Editing a nanobody against a yeast protease propeptide/inhibitor

The target is a protease propeptide/inhibitor from Saccharomycetales, or possibly one domain of it: MSQPSKSSFIFRCKESTGDEELSKLKQDVVGKGGTITHEYTLFKGFAATLPEDSVTALEEHPHIEAVEKDQEVKIQ

The starting binder is a nanobody, numbered sequentially along its chain: EVQLVESGGGLVQAGGSLRLSCAASGSIFSVAAIGWYRQAPGKQRVVVASITSSGSTIYSNSVKGRFTISRDNAKNTVYLQMNSLKPEDTAVYYCWLEFRNRPDYWGQGTQVTVSS

Folding the sequences together gives this model.
Amino acid sequence: MSQPSKSSFIFRCKESTGDEELSKLKQDVVGKGGTITHEYTLFKGFAATLPEDSVTALEEHPHIEAVEKDQEVKIQ
Amino acid sequence: EVQLVESGGGLVQAGGSLRLSCAASGSIFSVAAIGWYRQAPGKQRVVVASITSSGSTIYSNSVKGRFTISRDNAKNTVYLQMNSLKPEDTAVYYCWLEFRNRPDYWGQGTQVTVSS
């Protein structure tokens, strides 16, 4: 019944990452149970929600510069 | 919902400096990625500098070492300090805000003109 805990993460890619490589990385994240929530244009990267225990393997991905935990927003 | 107002543009001689400001309304400023695009006449819009919600900064190669982006969450404002300006930096500069599951937001732009 319960699902692994999911959190939102910002995946910042190396600036040398091509568009095809970025697309394959997003597909890999989805394949690991993630959901893409934003595709950034200000830098090469995206936001996604995924199980926290899946994130560690992605941090070592050759095209990833950094993975940052996304902050929660309280909007009225 | 979110409004962005750029200011600080103007005419400056090459080698000079300008500081752009982007004041934002709305509650998502402190958690958004924010940055600056510029668009020169007849050219495509390109990213100049950005700052993530965690404070990481990213610069295009053409401005590294000359421009500095910063954010002041208490004032809902992003700054772009532009030093050692070149005629190639002449463009309209747009503040740009990105946040998950939302359309992007941008302002009206502020003109920067660098004379030789």
């Amino acid at each position: 019944m319960s699902q692994p805990s999911k959190s939102s993460f910002i995946f910042r890619c190396k600036e040398s990452t091509g568009d095809e490589e970025l697309s394959k990385l997003k597909q890999d994240v989805v394949g690991k149970g993630g959901t893409i929530t934003h595709e950034y244009t200000l830098f090469k990267g995206f936001a996604a929600t995924l199980p926290e225990d899946s994130v560690t393997a992605l941090e070592e991905h050759p095209h990833i510069e950094a993975v940052e935990k996304d902050q929660e927003v309280k909007i009225q | 919902e979110v409004q962005l107002v750029e200011s600080g543009g103007g005419l400056v001689q090459a080698g000079g400096s300008l500081r752009l400001s982007c004041a934002a309304s709305g509650s998502i400023f402190s958690v958004a990625a924010i940055g600056w695009y510029r668009q020169a006449p007849g050219k495509q819009r390109v990213v100049v500098a950005s700052i993530t919600s965690s404070g990481s900064t990213i610069y295009s190669n053409s401005v590294k070492g000359r421009f500095t982006i910063s954010r002041d969450n208490a004032k809902n404002t992003v700054y772009l300090q532009m030093n050692s300006l070149k005629p190639e930096d002449t463009a309209v500069y747009y503040c740009w805000l990105e946040f998950r599951n939302r359309p992007d937001y941008w302002g009206q732009g502020t003109q920067v003109t660098v004379s030789s």

The structures and binding effects described here may be plausible, but all are computed and none is measured.

The first candidate, G35A+S53Y, is predicted to impair binding. In the starting binder, G35 lies at the edge of target L42, and S53 grazes target I10 and Q71. Both edits add bulk, so crowding is a possible cause, but the candidate has no reliable modelled pose and neither edit is tested alone. The starting design remains the parent, the best design so far and the one that receives the next edits.

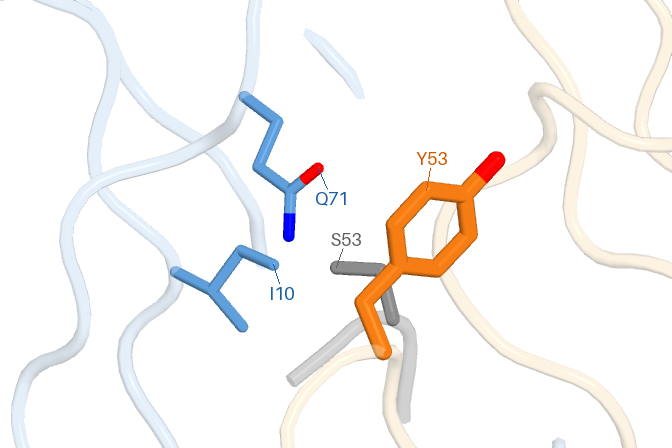
S53Y laid onto the parent's pose, with the old side chain gray, the new one orange, and target I10 and Q71 blue. Each close-up shows one of several predicted models, with close polar atoms joined by dashes; only those that persist from model to model count as bonds in the text.

S54T scores about level with the parent. Binder S54 hydrogen bonds to target E68, and threonine keeps the hydroxyl and the bond while also packing against that glutamate. The extra contact brings no clear predicted benefit, and the edit is not kept.

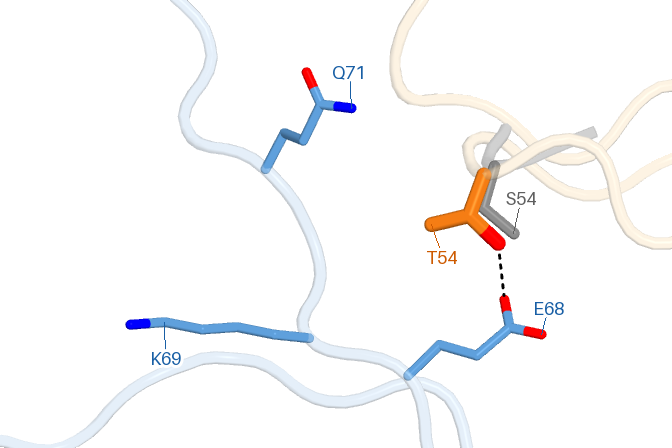
S54T beside target E68, K69 and Q71.

S50D+F99W is expected to be a weaker binder. In the parent, S50 rests against target L42 and hydrogen bonds to its backbone, while F99 packs against target V73 and bonds through its own backbone to target H38. Aspartate would put a charge beside a hydrophobic leucine, and tryptophan needs more room than phenylalanine. Either could be costly, but there is no dependable pose to show which. Both are dropped.

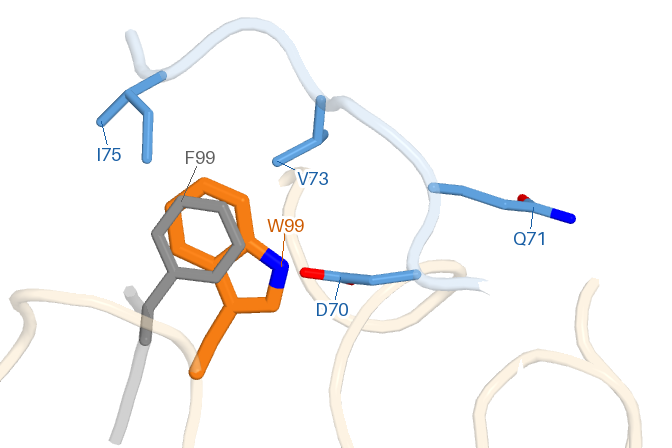
F99W with target D70, Q71, V73 and I75.

I28K+F29S+V31A is predicted to improve binding and becomes the parent. The pose shifts, and the binder's first loop, CDR1, pairs with a target strand. F29 had no steady contact, whereas S29 forms a backbone-to-backbone hydrogen bond with target I75. A31 bonds in the same way to target V73, which V31 only packed against. Binder K28 stays peripheral, near target I75 and Q76. Smaller side chains may let the main chains approach each other, although no single edit can take the credit.

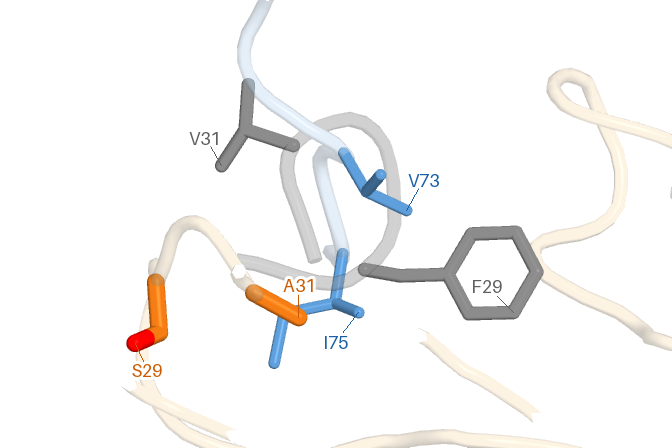
V31A and F29S near target V73 and I75, with the old binder laid onto the new pose.

T52I+S54T scores above this new parent. Binder T52 touched target F43 and hydrogen bonded to target E68. Isoleucine gives up that bond and lies against both I10 and F43 of the target, a hydrophobic pair suited to a nonpolar side chain. Binder T54 holds target E68 just as S54 did in this parent, while A31 loses its backbone bond to target V73. Since S54T alone made little difference earlier, T52I is the likelier source of the gain. Both are carried forward.

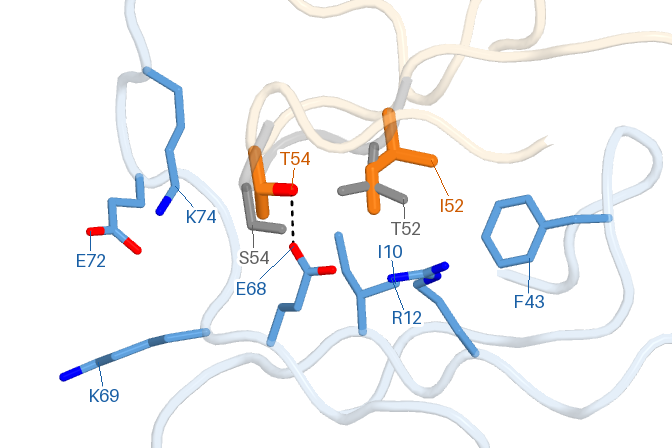
T52I and S54T with target I10, R12, F43 and E68.

S53G is predicted to impair binding severely. In the parent, the S53 hydroxyl now hydrogen bonds to target D70. Glycine removes that group and makes the backbone more flexible, and either effect might unsettle the second loop, CDR2, in this setting. The candidate cannot be placed with confidence, and serine stays.

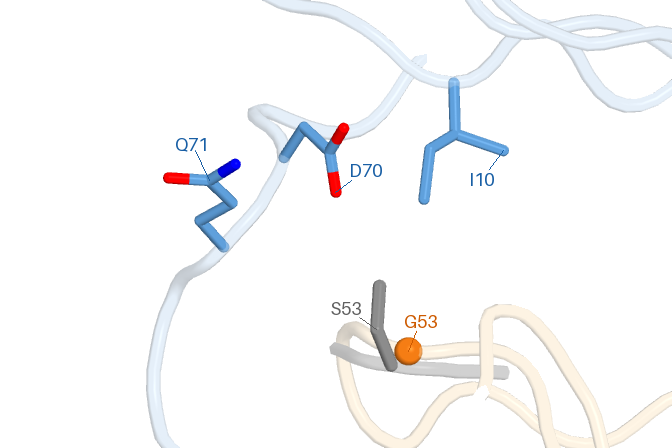
S53G laid onto the parent's pose, near target I10, D70 and Q71.

G35F scores far below the parent and is discarded. Binder G35 only brushes target L42, but a faint contact does not mean there is room for an aromatic ring. No reliable pose emerges. Together with the earlier candidate containing G35A, this suggests that the space beside the leucine is best left open.

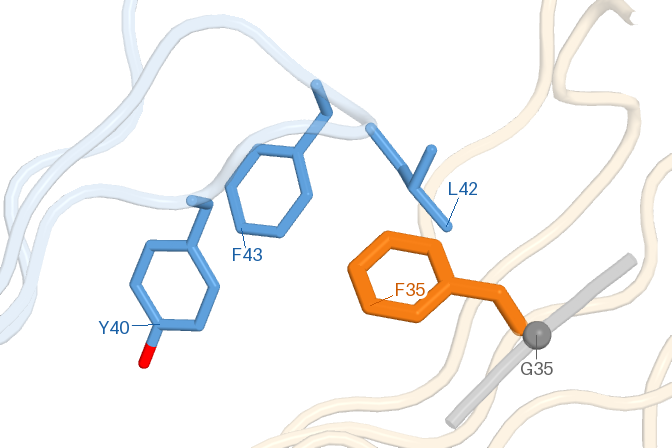
G35F beside target Y40, L42 and F43.

A32G+I34V+I58L is expected to be a much weaker binder. The pose moves: binder I58 lay against target R12 and F43, whereas L58 meets target E15 and F43. Binder A33 leaves target Y40, I52 leaves target I10, and S56 loses its bond to target E68, and new contacts elsewhere apparently do not compensate. Binder positions 32 and 34 have little direct contact, so trimming them may alter the support beneath the loops. The parent is retained.

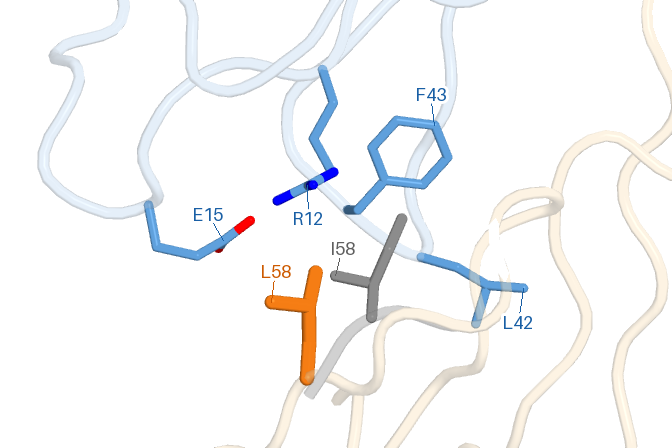
I58L with target R12, E15, L42 and F43.

E98Y+R100W also scores far below the parent. Binder E98, in CDR3, hydrogen bonds to target H38 and T41 and to the backbone of T41 and L42, and it packs against target Y40. Binder R100 leans on target H38 and forms a salt bridge with target D70. Bulky aromatics reproduce neither the carboxylate's bonding pattern nor the positive charge, which plausibly explains why no convincing pose is found. Neither edit is kept.

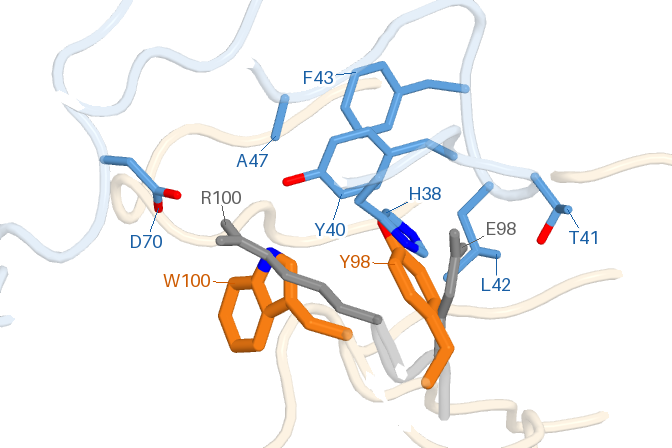
R100W and E98Y laid onto the parent's pose, with target H38, Y40, T41, L42 and D70.

For S53R+G55S+I58A, the prediction is greatly impaired binding. The edits replace the serine bonded to target D70, add a side chain where binder G55 had no steady contact, and cut back the isoleucine covering target R12 and F43. Arginine might seem a natural partner for aspartate, but it is far longer than serine and may not fit. With no trustworthy pose, the causes remain unresolved, and the parent stands.

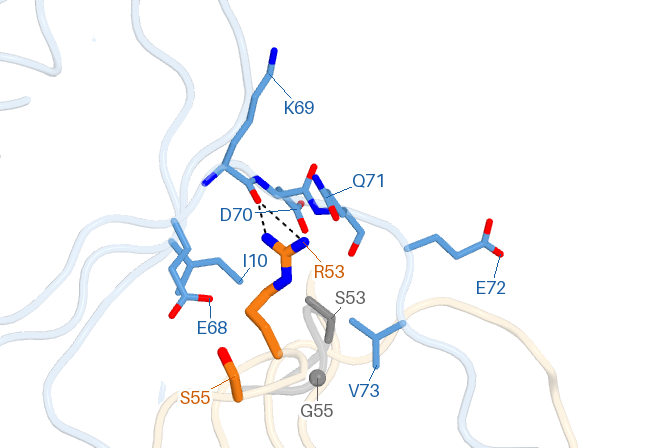
S53R and G55S near target E68, D70, Q71 and E72.

S50W+T54R is expected to be a weaker binder and is set aside. Binder W50 still touches target L42, but R54 exchanges threonine's bond and packing with target E68 for similar contacts with target Q71. The pose shifts, taking binder A33 off target Y40 and breaking the bond from binder Y37 to the backbone of target T41. The larger side chains may find their contacts at the expense of their neighbours.

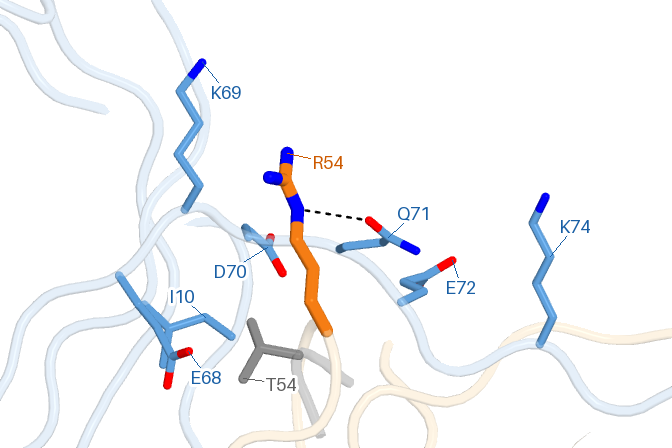
T54R with target E68, D70 and Q71.

S53N is predicted to improve binding. Serine bonded only to target D70, whereas N53 hydrogen bonds to target Y40, D70 and the backbone of Q71, and its main chain pairs with that of target V73. Binder T54 also gains contact with target Q71. An amide can both donate and accept hydrogen bonds and reaches a little farther than serine's hydroxyl, which probably suits this polar site. This candidate becomes the parent.

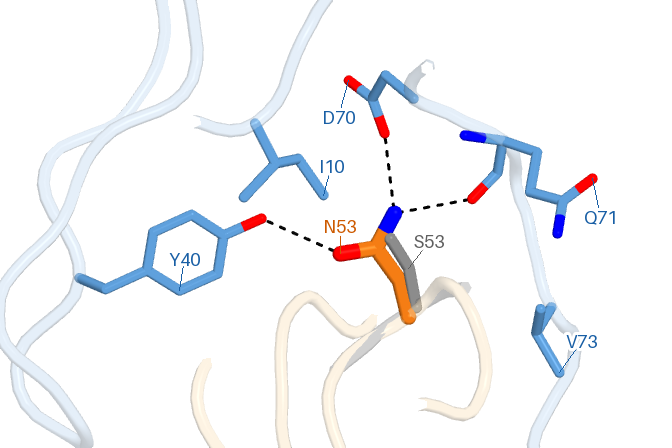
S53N among target Y40, D70, Q71 and V73.

S30N+N53G+N101Y scores above the parent and replaces it. Binder N30 packs against target E72, which serine hardly reached, and Y101 just grazes target T37. G53 gives up the asparagine's hydrogen bonds. Elsewhere in the binder, A31 regains its backbone bond to target V73, R71 bonds to the backbone of target K74, and L97 meets target I75. A closer fit along that strand may outweigh the loss. Glycine at 53 was very costly as a lone edit in an earlier parent, so its effect seems to depend on the accompanying edits, and the contacts do not fully explain why.

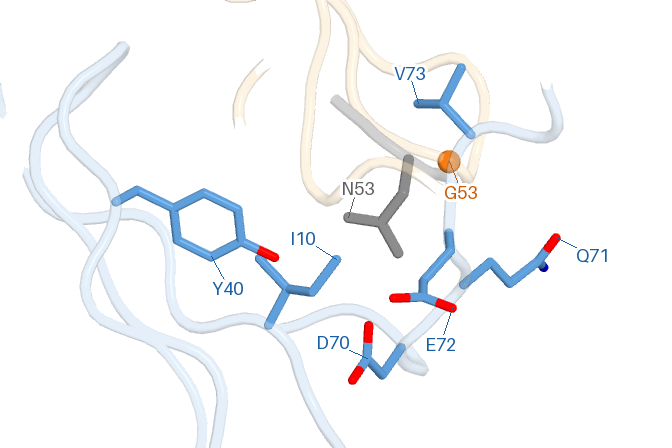
N53G with target Y40, D70, Q71, E72 and V73.

G53L is expected to give a far weaker binder. In the parent, G53 sits lightly against target Q71, E72 and V73. The candidate has no reliable pose, but leucine plausibly pushes nonpolar bulk against this stretch without offering the hydrogen bonds that the similarly sized asparagine made. Glycine is retained.

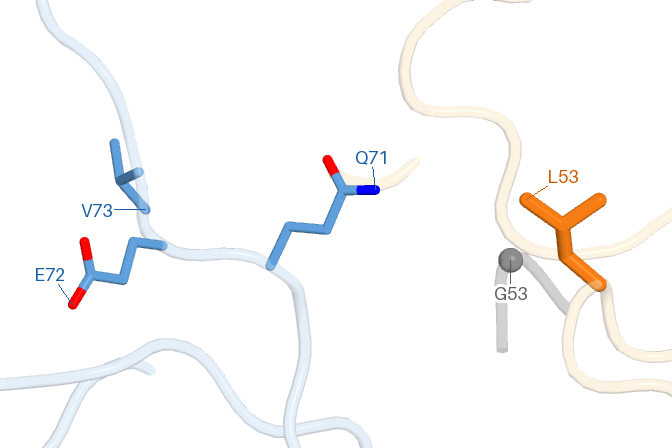
G53L beside target Q71, E72 and V73.

S27L+I58A+E98D is predicted to impair binding heavily and is rejected. Binder S27 only skims target I75, but alanine at 58 removes most of the side chain that covered target R12 and F43. Aspartate at 98 keeps the charge yet is one carbon shorter, and may fall short of target H38, T41 and L42. The pose is too uncertain to confirm this, and the edits are not separated.

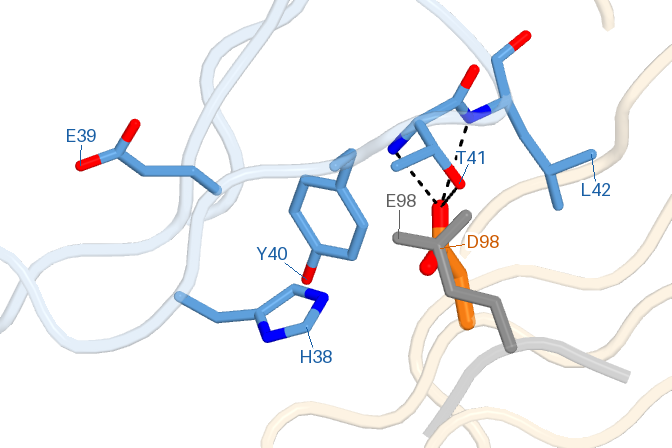
E98D with target H38, Y40, T41 and L42.

S29G+I58D scores far below the parent. Binder D58 forms a salt bridge with target R12 but loses isoleucine's packing against that residue and target F43. G29 loses the backbone bond to target I75, perhaps through added flexibility, and binder R71 releases target K74. The new charge pair apparently cannot repay these losses, so the parent is unchanged.

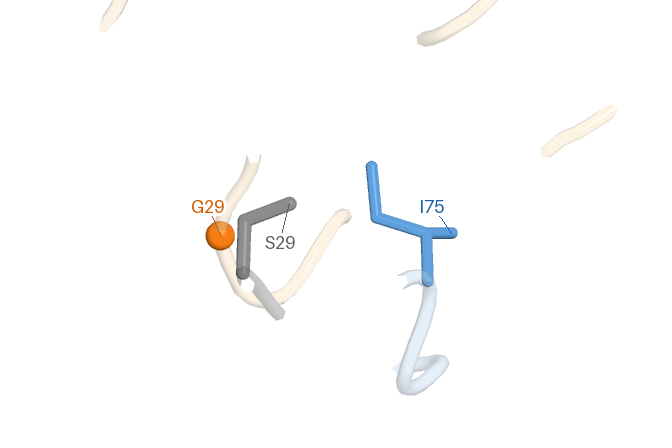
S29G beside target I75.

T57Q+I58L+Y101V is predicted to leave binding about the same. Binder L58 preserves the packing against target R12 and F43, while Q57 and V101 give up only marginal contacts with target R12 and T37, respectively. Leucine can therefore be tolerated at 58, which hints that the earlier loss with A32G+I34V+I58L owed more to the other edits, though the parent differed. This candidate is not adopted.

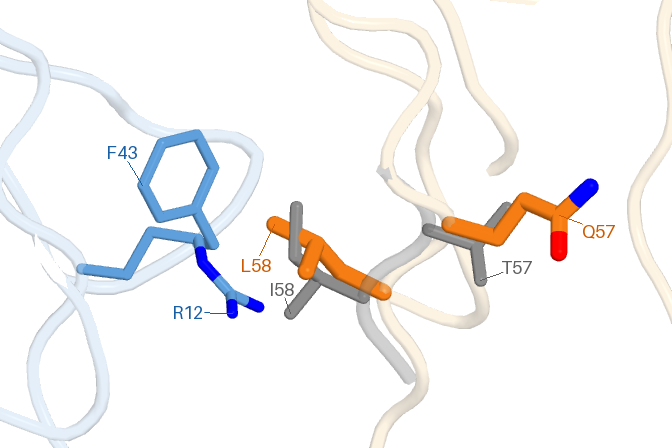
I58L and T57Q with target R12 and F43.

A32N+G53F+E98W is expected to be a much weaker binder. In the parent, A32 fits against target H38 and Y40, G53 lies beside target Q71 to V73, and E98 supplies the hydrogen bonds around target T41. All three residues grow, and the carboxylate disappears. Crowding and lost bonds are reasonable explanations, but no dependable pose is available, and the edits are dropped.

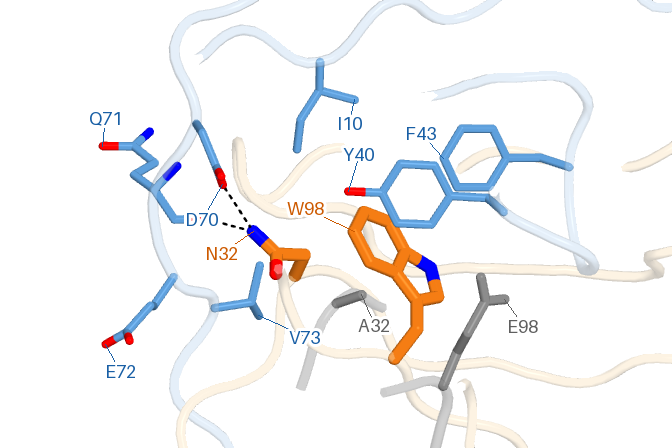
E98W and A32N with target I10, Y40, F43, D70 and V73.

The best design overall is the one produced by S30N+N53G+N101Y, and it is expected to be a far stronger binder than the start, with a confidently modelled interface. Relative to the start, it carries I28K+F29S+S30N+V31A+T52I+S53G+S54T+N101Y.

Its sequence is: EVQLVESGGGLVQAGGSLRLSCAASGSKSNAAAIGWYRQAPGKQRVVVASIIGTGSTIYSNSVKGRFTISRDNAKNTVYLQMNSLKPEDTAVYYCWLEFRYRPDYWGQGTQVTVSS

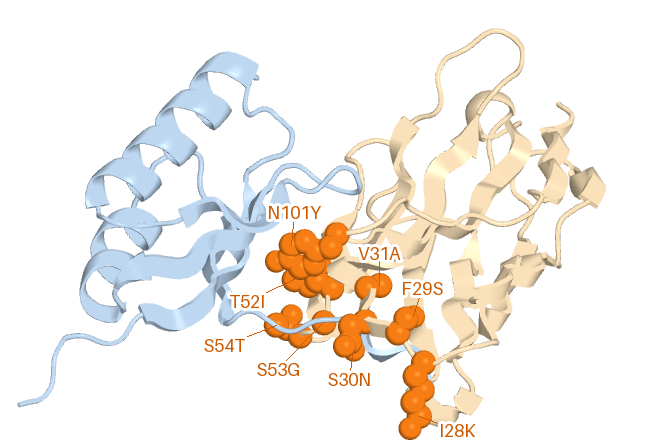
The final complex, with the target pale blue, the binder pale orange, and side chains that differ from the start as orange spheres.

Against this target, the predictions favor a binder that combines hydrogen bonds to exposed backbone with compact hydrophobic packing. Glutamate at binder 98 engages target H38, T41 and L42, supported by binder Y37, while arginine at 100 pairs with target D70 and E72. Aliphatic side chains suit the patch formed by target I10, R12 and F43, with isoleucine at binder 52 and isoleucine or leucine at 58. Small hydroxyl residues at binder 54 and 56 hold target E68. In CDR1, serine at 29 and alanine at 31 go with backbone pairing to target I75 and V73. Binder 53 depends on its setting, with asparagine favored as a single edit and glycine only in the company of N30 and Y101.

The predictions disfavor added bulk at binder 35 and large hydrophobic residues at 53. On the less direct evidence of combined edits, they also argue against replacing E98, placing arginine at 53 or 54, putting aspartate or tryptophan at 50, and trading the packing at 58 for alanine or aspartate.